The starting design was a nanobody directed at a DUF2190 family protein from Desulfovibrionaceae. All structures and binding outcomes here came from computation, and none was measured.

Target: MAQNHICKGKVLDWTNGTGSDVLSGQAVVVGSIFAVALGDIADGESGVLSISEVYALPKAAEALTQGAKVYWDVDGDPKNGVVGSGALTATALNNVYTGVVMNAAVADAETVNVKINA

Starting nanobody: QVKLQQSGGGLVQPGGSLRLSCAASESIISNYPVGWYRQAPGNQRELVATIAKDGRTKYADSVKGRFTISRDNAKNTVYLQMNNLEPGDTAVYYCNLHPSGLNLYGGLYWGQGTQVTVSS

Here is the predicted structure of the unmutated complex.
């Protein structure tokens, strides 16, 4: 283990300054890092975000192949979901890199399994 | 803590109209996309109308042209105008605010539900 090793880097300590409560399983973007809240984090409080592992996340109405890079469109339209609530897409422009697709998902699928920050 | 207060349901004859309201704290309405869902007895909850922060809307085919979702940010309220109601529209209707990134039903901020009954 190198002398400059700190931790495995699987989680991020984070103080919620968004003005709204963040709920367990909610996507949180910290700078350029895509994260998933591991528990409820009230506005003004601190909690833990996951920045690793595989999550089922809402996707746009497009097919996604295994190993494809996906990006979080914060205003995206999830398949069969509320318009503008956020969705993964293969389109990188103006979206936040999220990770890679673990299992192919057809266009009609509502979610896709993504290894985040891979 | 977010609270959603629904109103406007009831009993109506076929062809009639109702307007459902869903009021939230002011800090919430401008920050969240909103969905209206309905659930008839024995059925799964279905999404019938949505409105994004930027005003884009989408409707289920079964209600398209008859239902209109709208938002009044000054009153911190979302509406569902339901026209030409049919017996198949009978259900409990729920509003929902969607925090970004939550899966499937997404939002944890649900209204309490309001019964709409369409019968002659």
């Amino acid at each position: 283990m190198a002398q400059n090793h700190i931790c495995k880097g699987k989680v991020l300590d984070w103080t919620n300054g968004t003005g709204s409560d963040v709920l367990s399983g909610q996507a949180v973007v910290v700078g350029s890092i895509f994260a998933v809240a591991l528990g409820d984090i009230a506005d003004g409080e601190s909690g833990v975000l996951s920045i690793s592992e595989v999550y089922a996340l809402p996707k746009a109405a497009e097919a996604l192949t295994q190993g494809a890079k996906v990006y979080w469109d914060v205003d995206g339209d999830p398949k069969n979901g509320v318009v503008g609530s956020g969705a993964l897409t293969a389109t990188a422009l103006n979206n936040v890199y999220t990770g890679v697709v673990m299992n192919a998902a057809v266009a009609d699928a509502e979610t896709v399994n993504v290894k985040i920050n891979a | 803590q977010v609270k959603l207060q629904q109103s406007g349901g009831g009993l109506v004859q076929p062809g009639g109209s109702l307007r459902l309201s869903c009021a939230a704290s002011e800090s919430i309405i401008s920050n969240y996309p909103v969905g209206w869902y309905r659930q008839a007895p024995g059925n799964q909850r279905e999404l019938v109308a949505t409105i994004a922060k930027d005003g884009r809307t989408k409707y289920a085919d079964s209600v398209k042209g008859r239902f209109t979702i709208s938002r009044d940010n000054a009153k911190n309220t979302v509406y569902l105008q339901m026209n030409n109601l049919e017996p198949g529209d009978t259900a409990v209707y729920y509003c929902n605010l969607h925090p970004s990134g939550l899966n499937l039903y997404g939002g944890l901020y649900w209204g309490q539900g309001t019964q709409v009954t369409v019968s002659s």

Residues are numbered sequentially along each chain, not by an antibody scheme. The nanobody gathered around the target's G81–S85 loop, which it touched with P33 in CDR1, framework L47, T50, A52 and K58 in CDR2, and H98 in CDR3. Its K53 and R56 formed salt bridges with target D75 and D77, respectively. Further along CDR3, P99 and L102 lay against target Q26, and N103 hydrogen-bonded to the backbone of target A56.

This design was the first reference, meaning the best so far, on which each trial was built and against which it was judged. Edits always refer to nanobody residues.

## Trial 1: T50V and K58R

With T50V and K58R in CDR2, the design ranked far lower. T50 had touched target V82 and hydrogen-bonded to the backbone of V83, while K58 had rested against V83. Valine has no hydroxyl to make that bond, but the variant had no reliable pose, and neither edit could be singled out.

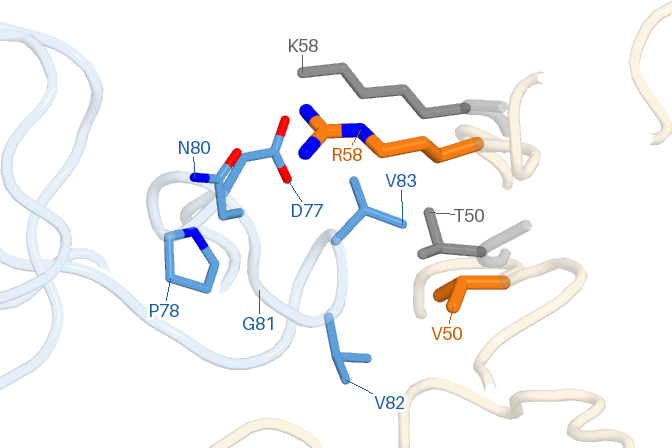
T50V and K58R near target D77 and G81–V83, with old side chains gray, new ones orange and target residues blue. Only one of the repeated predictions is pictured each time, with dashes for its possible hydrogen bonds; the text counts only contacts that most of the models share.

## Trial 2: T50L

T50L alone gave a much lower predicted affinity. No trustworthy pose emerged. Leucine removes the hydroxyl and adds bulk, so the space beside target V82 and V83 may have been too tight for it.

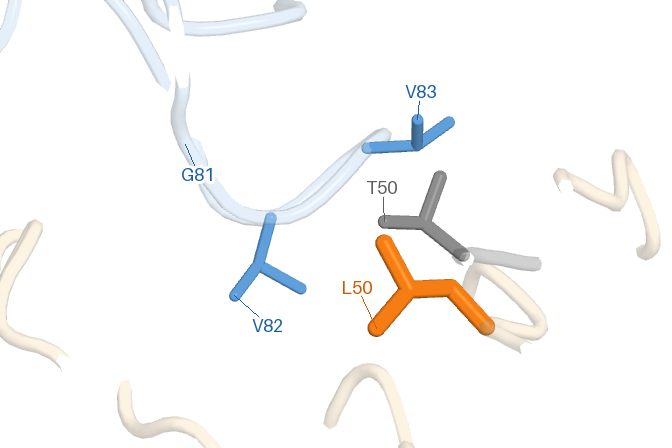
T50L beside target G81, V82 and V83.

## Trial 3: T50V, K58R and S100Q

Combining T50V and K58R with S100Q also ranked far below the reference. S100 in CDR3 had only grazed target Q26, A27, W72, V74 and S85. Glutamine could reach further, but the complex remained too uncertain to show whether it did.

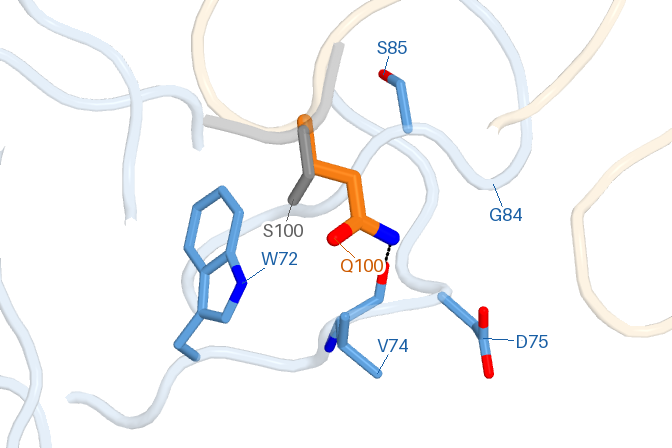
S100Q with target W72, V74, D75 and S85.

## Trial 4: H98Y, L102F and N103E

Predicted affinity was lower for the CDR3 edits H98Y, L102F and N103E. H98 had packed against target V82 and S85, L102 against target G25 and Q26, and N103 had bonded to the target backbone. Larger rings or the new charge might have disturbed this fit, though no dependable pose showed how.

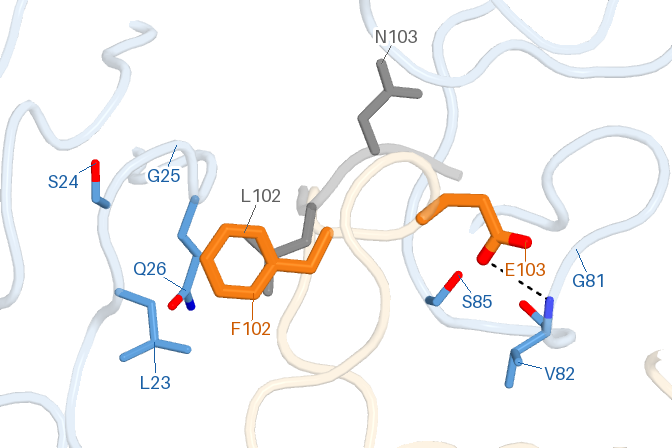
L102F and N103E with target L23–Q26, V82 and S85.

## Trial 5: Y32H, K58R and S100Q

Y32H, K58R and S100Q together ranked higher, and this design became the reference. Y32 had merely brushed target S20 and D21, whereas H32 hydrogen-bonded to S20. R58 kept the contact with target V83 and added hydrogen bonds to the backbone of P78 and G81. Q100 packed against target V74 and S85, bonded to the V74 backbone, and made a backbone-to-backbone hydrogen bond with A27. Nanobody L102 and L108 also gained contacts with target L23 and D21, respectively.

Longer polar side chains plausibly reached backbone groups that shorter ones had missed, but all three edits shared the credit.

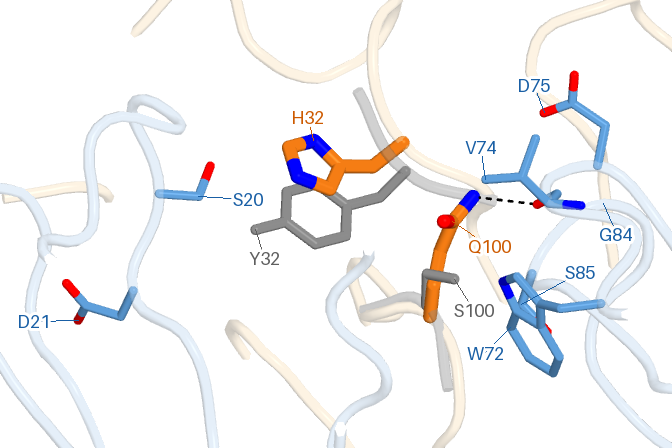
S100Q and Y32H with target S20, D21, W72, V74 and S85.

## Trial 6: I51F, H98M and L108F

A large drop in rank followed I51F, H98M and L108F. I51 had hardly met target V83, H98 had lain against V82 and S85, and L108 against D21 and L23. The variant could not be placed with confidence, so crowding by the new rings was only one possible cause.

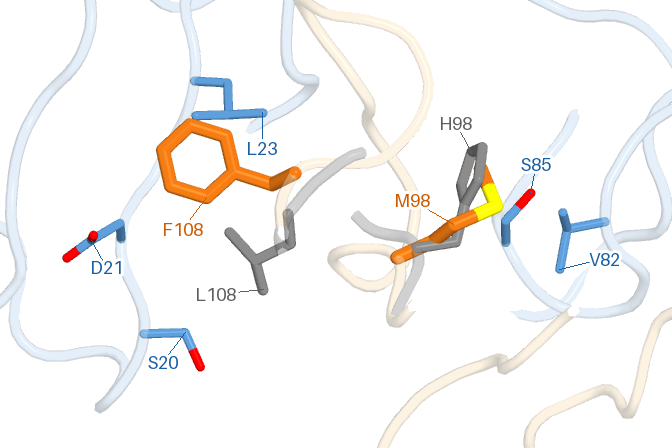
L108F and H98M overlaid on the reference pose, near target D21, L23, V82 and S85.

## Trial 7: R56K, Q100N and L108F

The variant carrying R56K, Q100N and L108F had a far lower predicted affinity. Its pose was unresolved. R56 had bonded to both target D77 and the D75 backbone, and lysine offers fewer hydrogen-bonding groups. Asparagine might have fallen short of target V74, while L108F again altered the contact with target D21 and L23. Any of these could have contributed.

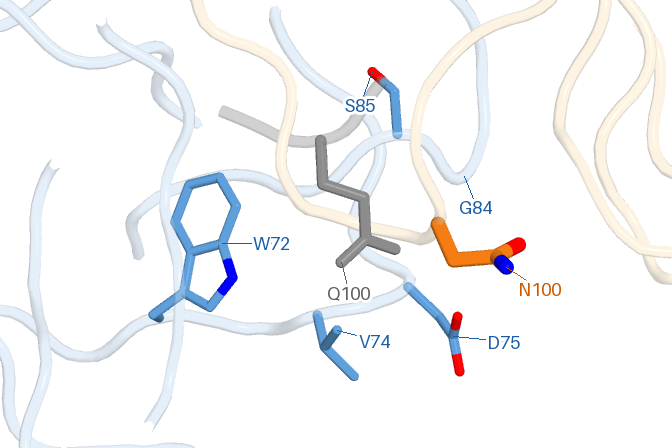
Q100N overlaid on the reference pose, near target W72, V74 and S85.

## Trial 8: Q100D

On its own, Q100D ranked lower. D100 only skimmed target Q26, losing glutamine's contacts with A27, V74 and S85. CDR3 sat differently: L102 left target L23 and met P58, while nanobody L104 reached target A56 and T111. Aspartate is shorter, charged and unable to donate a side-chain hydrogen bond, so it probably could not anchor the loop as glutamine had.

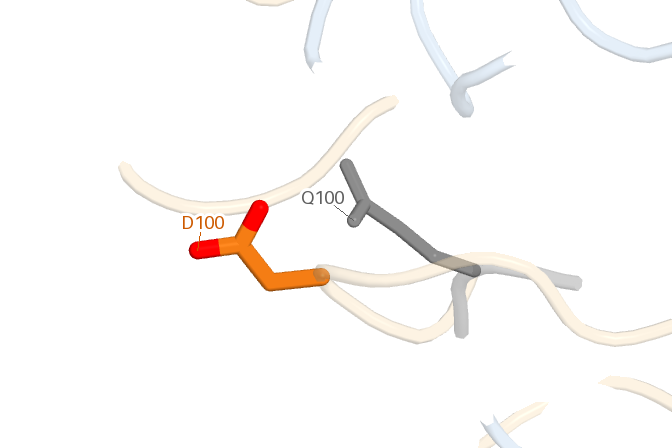
Q100D, with the previous binder overlaid on the new pose and no target residue close enough to draw.

## Trial 9: P33W and L104S

Predicted affinity fell steeply with P33W and L104S. P33 had sat against target G84 and S85, and L104 against target G81. Tryptophan may have been too large so near the target backbone, or serine too small to keep leucine's contact. No credible pose was available to distinguish these ideas.

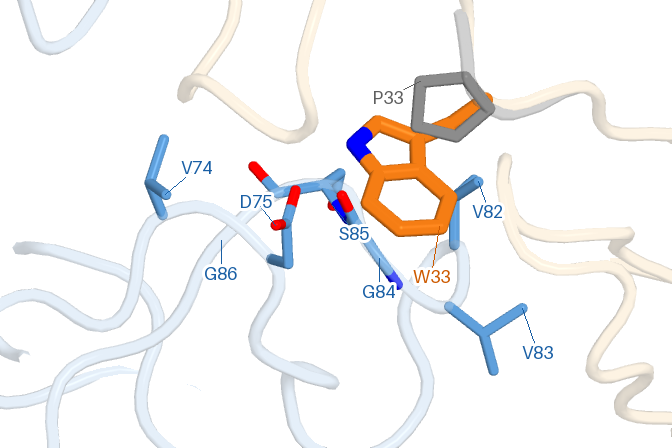
P33W overlaid on the reference pose, near target V82–G86.

## Trial 10: R58H, L104R and Y109F

R58H, L104R and Y109F ranked below the reference. H58 still touched target V83 but lacked arginine's backbone bonds. R104 traded packing on target G81 for a hydrogen bond to the N80 backbone and a salt bridge with E110. F109, like the tyrosine before it, only grazed target D21.

Elsewhere, nanobody P33 lost target G84, L47 lost target V82, and T50 lost its bond to target V83. The new polar contacts apparently did not make up for a looser hold on this loop.

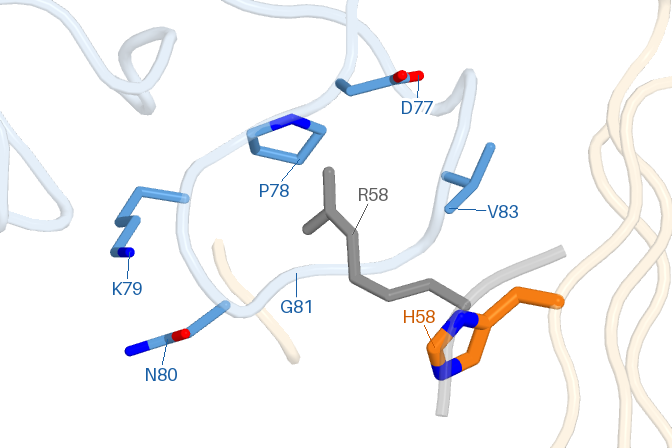
R58H beside target D77–G81 and V83.

## Trial 11: R58Y, L108F and Y109D

With R58Y, L108F and Y109D, predicted affinity was much lower. The edits replaced arginine's contacts with target P78, G81 and V83, enlarged the residue against target L23, and put an acid where tyrosine had brushed target D21. Charge repulsion was conceivable, but the pose was too doubtful to assign a cause.

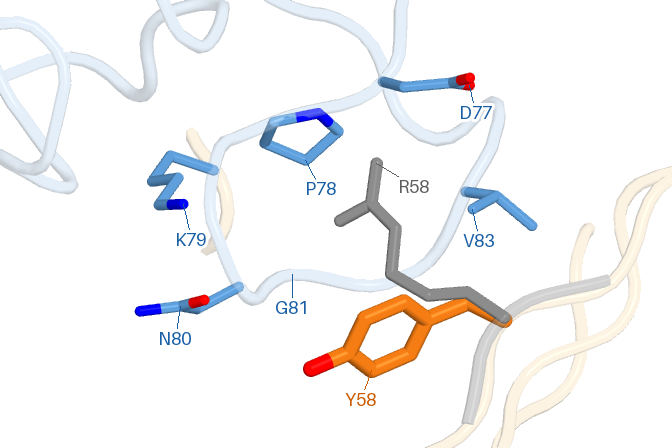
R58Y overlaid on the reference pose, near target D77–G81 and V83.

## Trial 12: Y109I

The single edit Y109I ranked far lower. Y109 had made only glancing contact with target S20 and D21, which did not explain so large an effect. This variant lacked a convincing pose, as had the one with aspartate here, whereas the one with phenylalanine kept a pose. Perhaps an aromatic ring helped support CDR3.

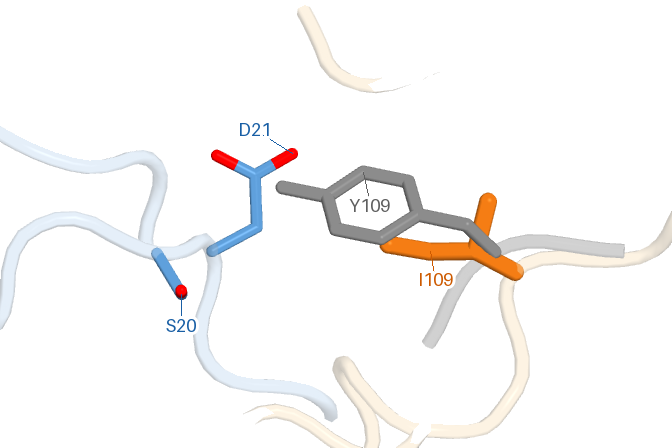
Y109I overlaid on the reference pose, near target S20 and D21.

## Trial 13: A52E and Q100H

Pairing A52E with Q100H lowered predicted affinity sharply. The binding position became uncertain. A52 had fitted against the nonpolar target V83, a likely poor setting for a larger, charged side chain, and histidine might not have reproduced Q100's contacts with target V74 and S85. The two effects could not be separated.

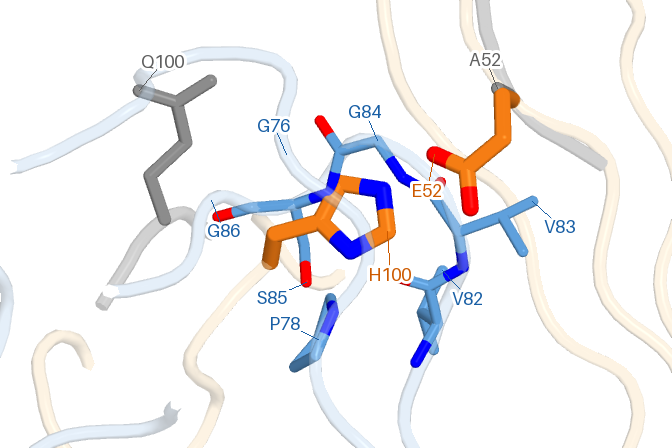
Q100H and A52E overlaid on the reference pose, near target G76, P78 and V82–G86.

## Trial 14: V34A and T50V

V34A with T50V gave a higher predicted affinity, and both were carried into the new reference. V34 had scarcely touched target V82, and A34 made no consistent contact. V50 packed against target V83 in place of threonine's hydrogen bond and V82 contact. Nanobody P33 exchanged target G84 for V82, while L47 lost target V82 and P99 lost target Q26.

Valine is close to threonine in size and may have suited the target's two valines. Since T50V had appeared in two much lower-ranked designs, its effect seemed to depend on the surrounding residues, possibly including the smaller A34.

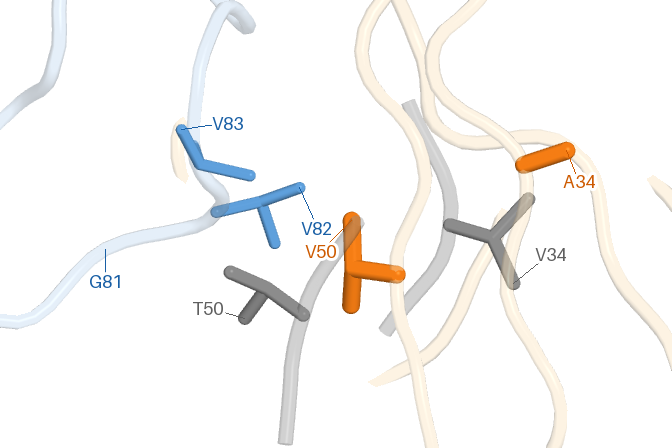
T50V and V34A with target G81, V82 and V83.

## Trial 15: G106S

G106S ranked higher and was kept as the reference. Neither glycine nor serine held a lasting contact with the target. Elsewhere, however, nanobody V50 gained target V82, P99 regained target Q26, and Q100 recovered its backbone bond with target A27. Serine is less flexible than glycine and may have steadied CDR3.

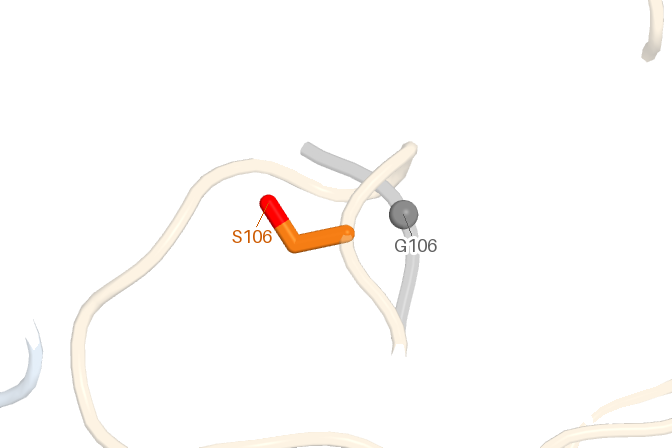
G106S, with the previous binder overlaid on the new pose and no target residue close enough to draw.

## Trial 16: P99T and G107R

Predicted affinity was far lower after P99T and G107R. P99 had rested on target Q26, and G107 had just reached target L23. Proline and glycine both shape loops, so replacing them could have distorted CDR3, although no firm pose confirmed this.

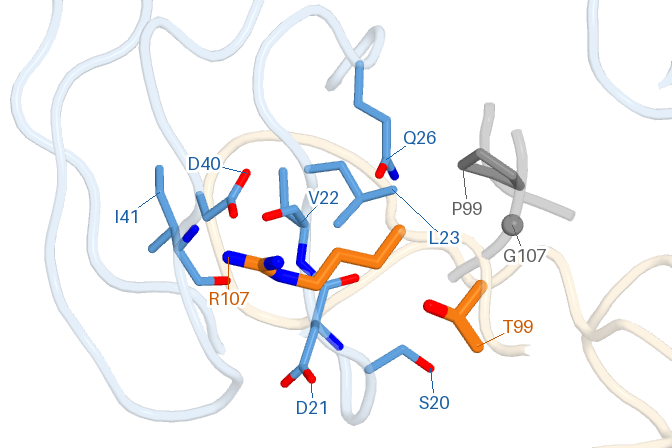
P99T and G107R overlaid on the reference pose, near target D21, L23 and Q26.

## Trial 17: R58G

R58G left the rank about the same, and the reference stayed. By then, R58 formed a salt bridge with target D77 and packed against V83. Glycine kept neither contact, and nanobody P33 lost target V82. These contacts seemed dispensable here, perhaps because nanobody R56 also engaged both target D77 and V83.

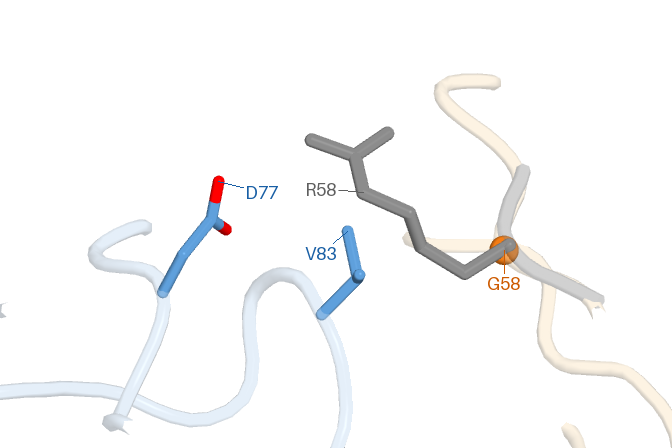
R58G with target D77 and V83.

## The overall best design

The best design came from trial 15 and carried Y32H, V34A, T50V, K58R, S100Q and G106S. It ranked far higher than the start, with a confidently modelled interface.

Final nanobody: QVKLQQSGGGLVQPGGSLRLSCAASESIISNHPAGWYRQAPGNQRELVAVIAKDGRTRYADSVKGRFTISRDNAKNTVYLQMNNLEPGDTAVYYCNLHPQGLNLYSGLYWGQGTQVTVSS

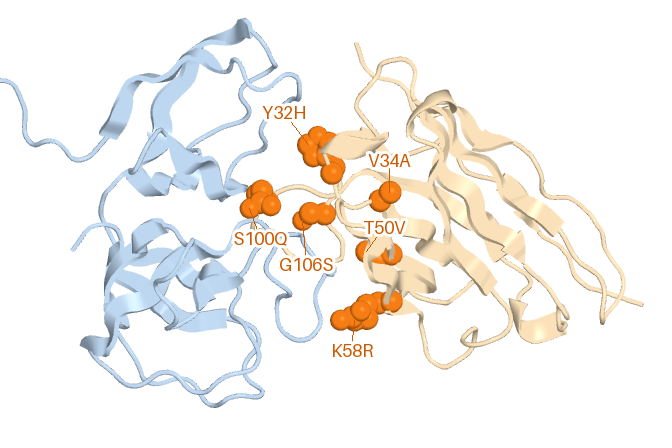
The final complex, with the target pale blue, the nanobody pale orange and the side chains that differ from the start as orange spheres.

## What this target wants

The predictions favored compact, nonpolar nanobody residues around target V82 and V83, namely P33, V50 and A52, with H98 alongside. Positive K53 and R56 paired with target D75 and D77, while the arginine at nanobody position 58 appeared optional.

In CDR3, they favored the long, neutral, polar Q100, which in the final model hydrogen-bonded to target W72 and the backbones of A27, V74 and S85. Nanobody P99, L102 and L108 covered the patch around target L23 and Q26, while H32 and Y109 supplied hydrogen bonds to target S20 and D21, respectively. Serine was preferred to glycine at nanobody position 106, despite making no steady contact.

The clearest things to avoid were the nanobody edits that ranked lower on their own: T50L, Q100D and Y109I. Bulky or acidic replacements at closely packed positions, including P33W, A52E and L108F, also appeared in poorly ranked designs, but only in combination, so the predictions against them were less certain.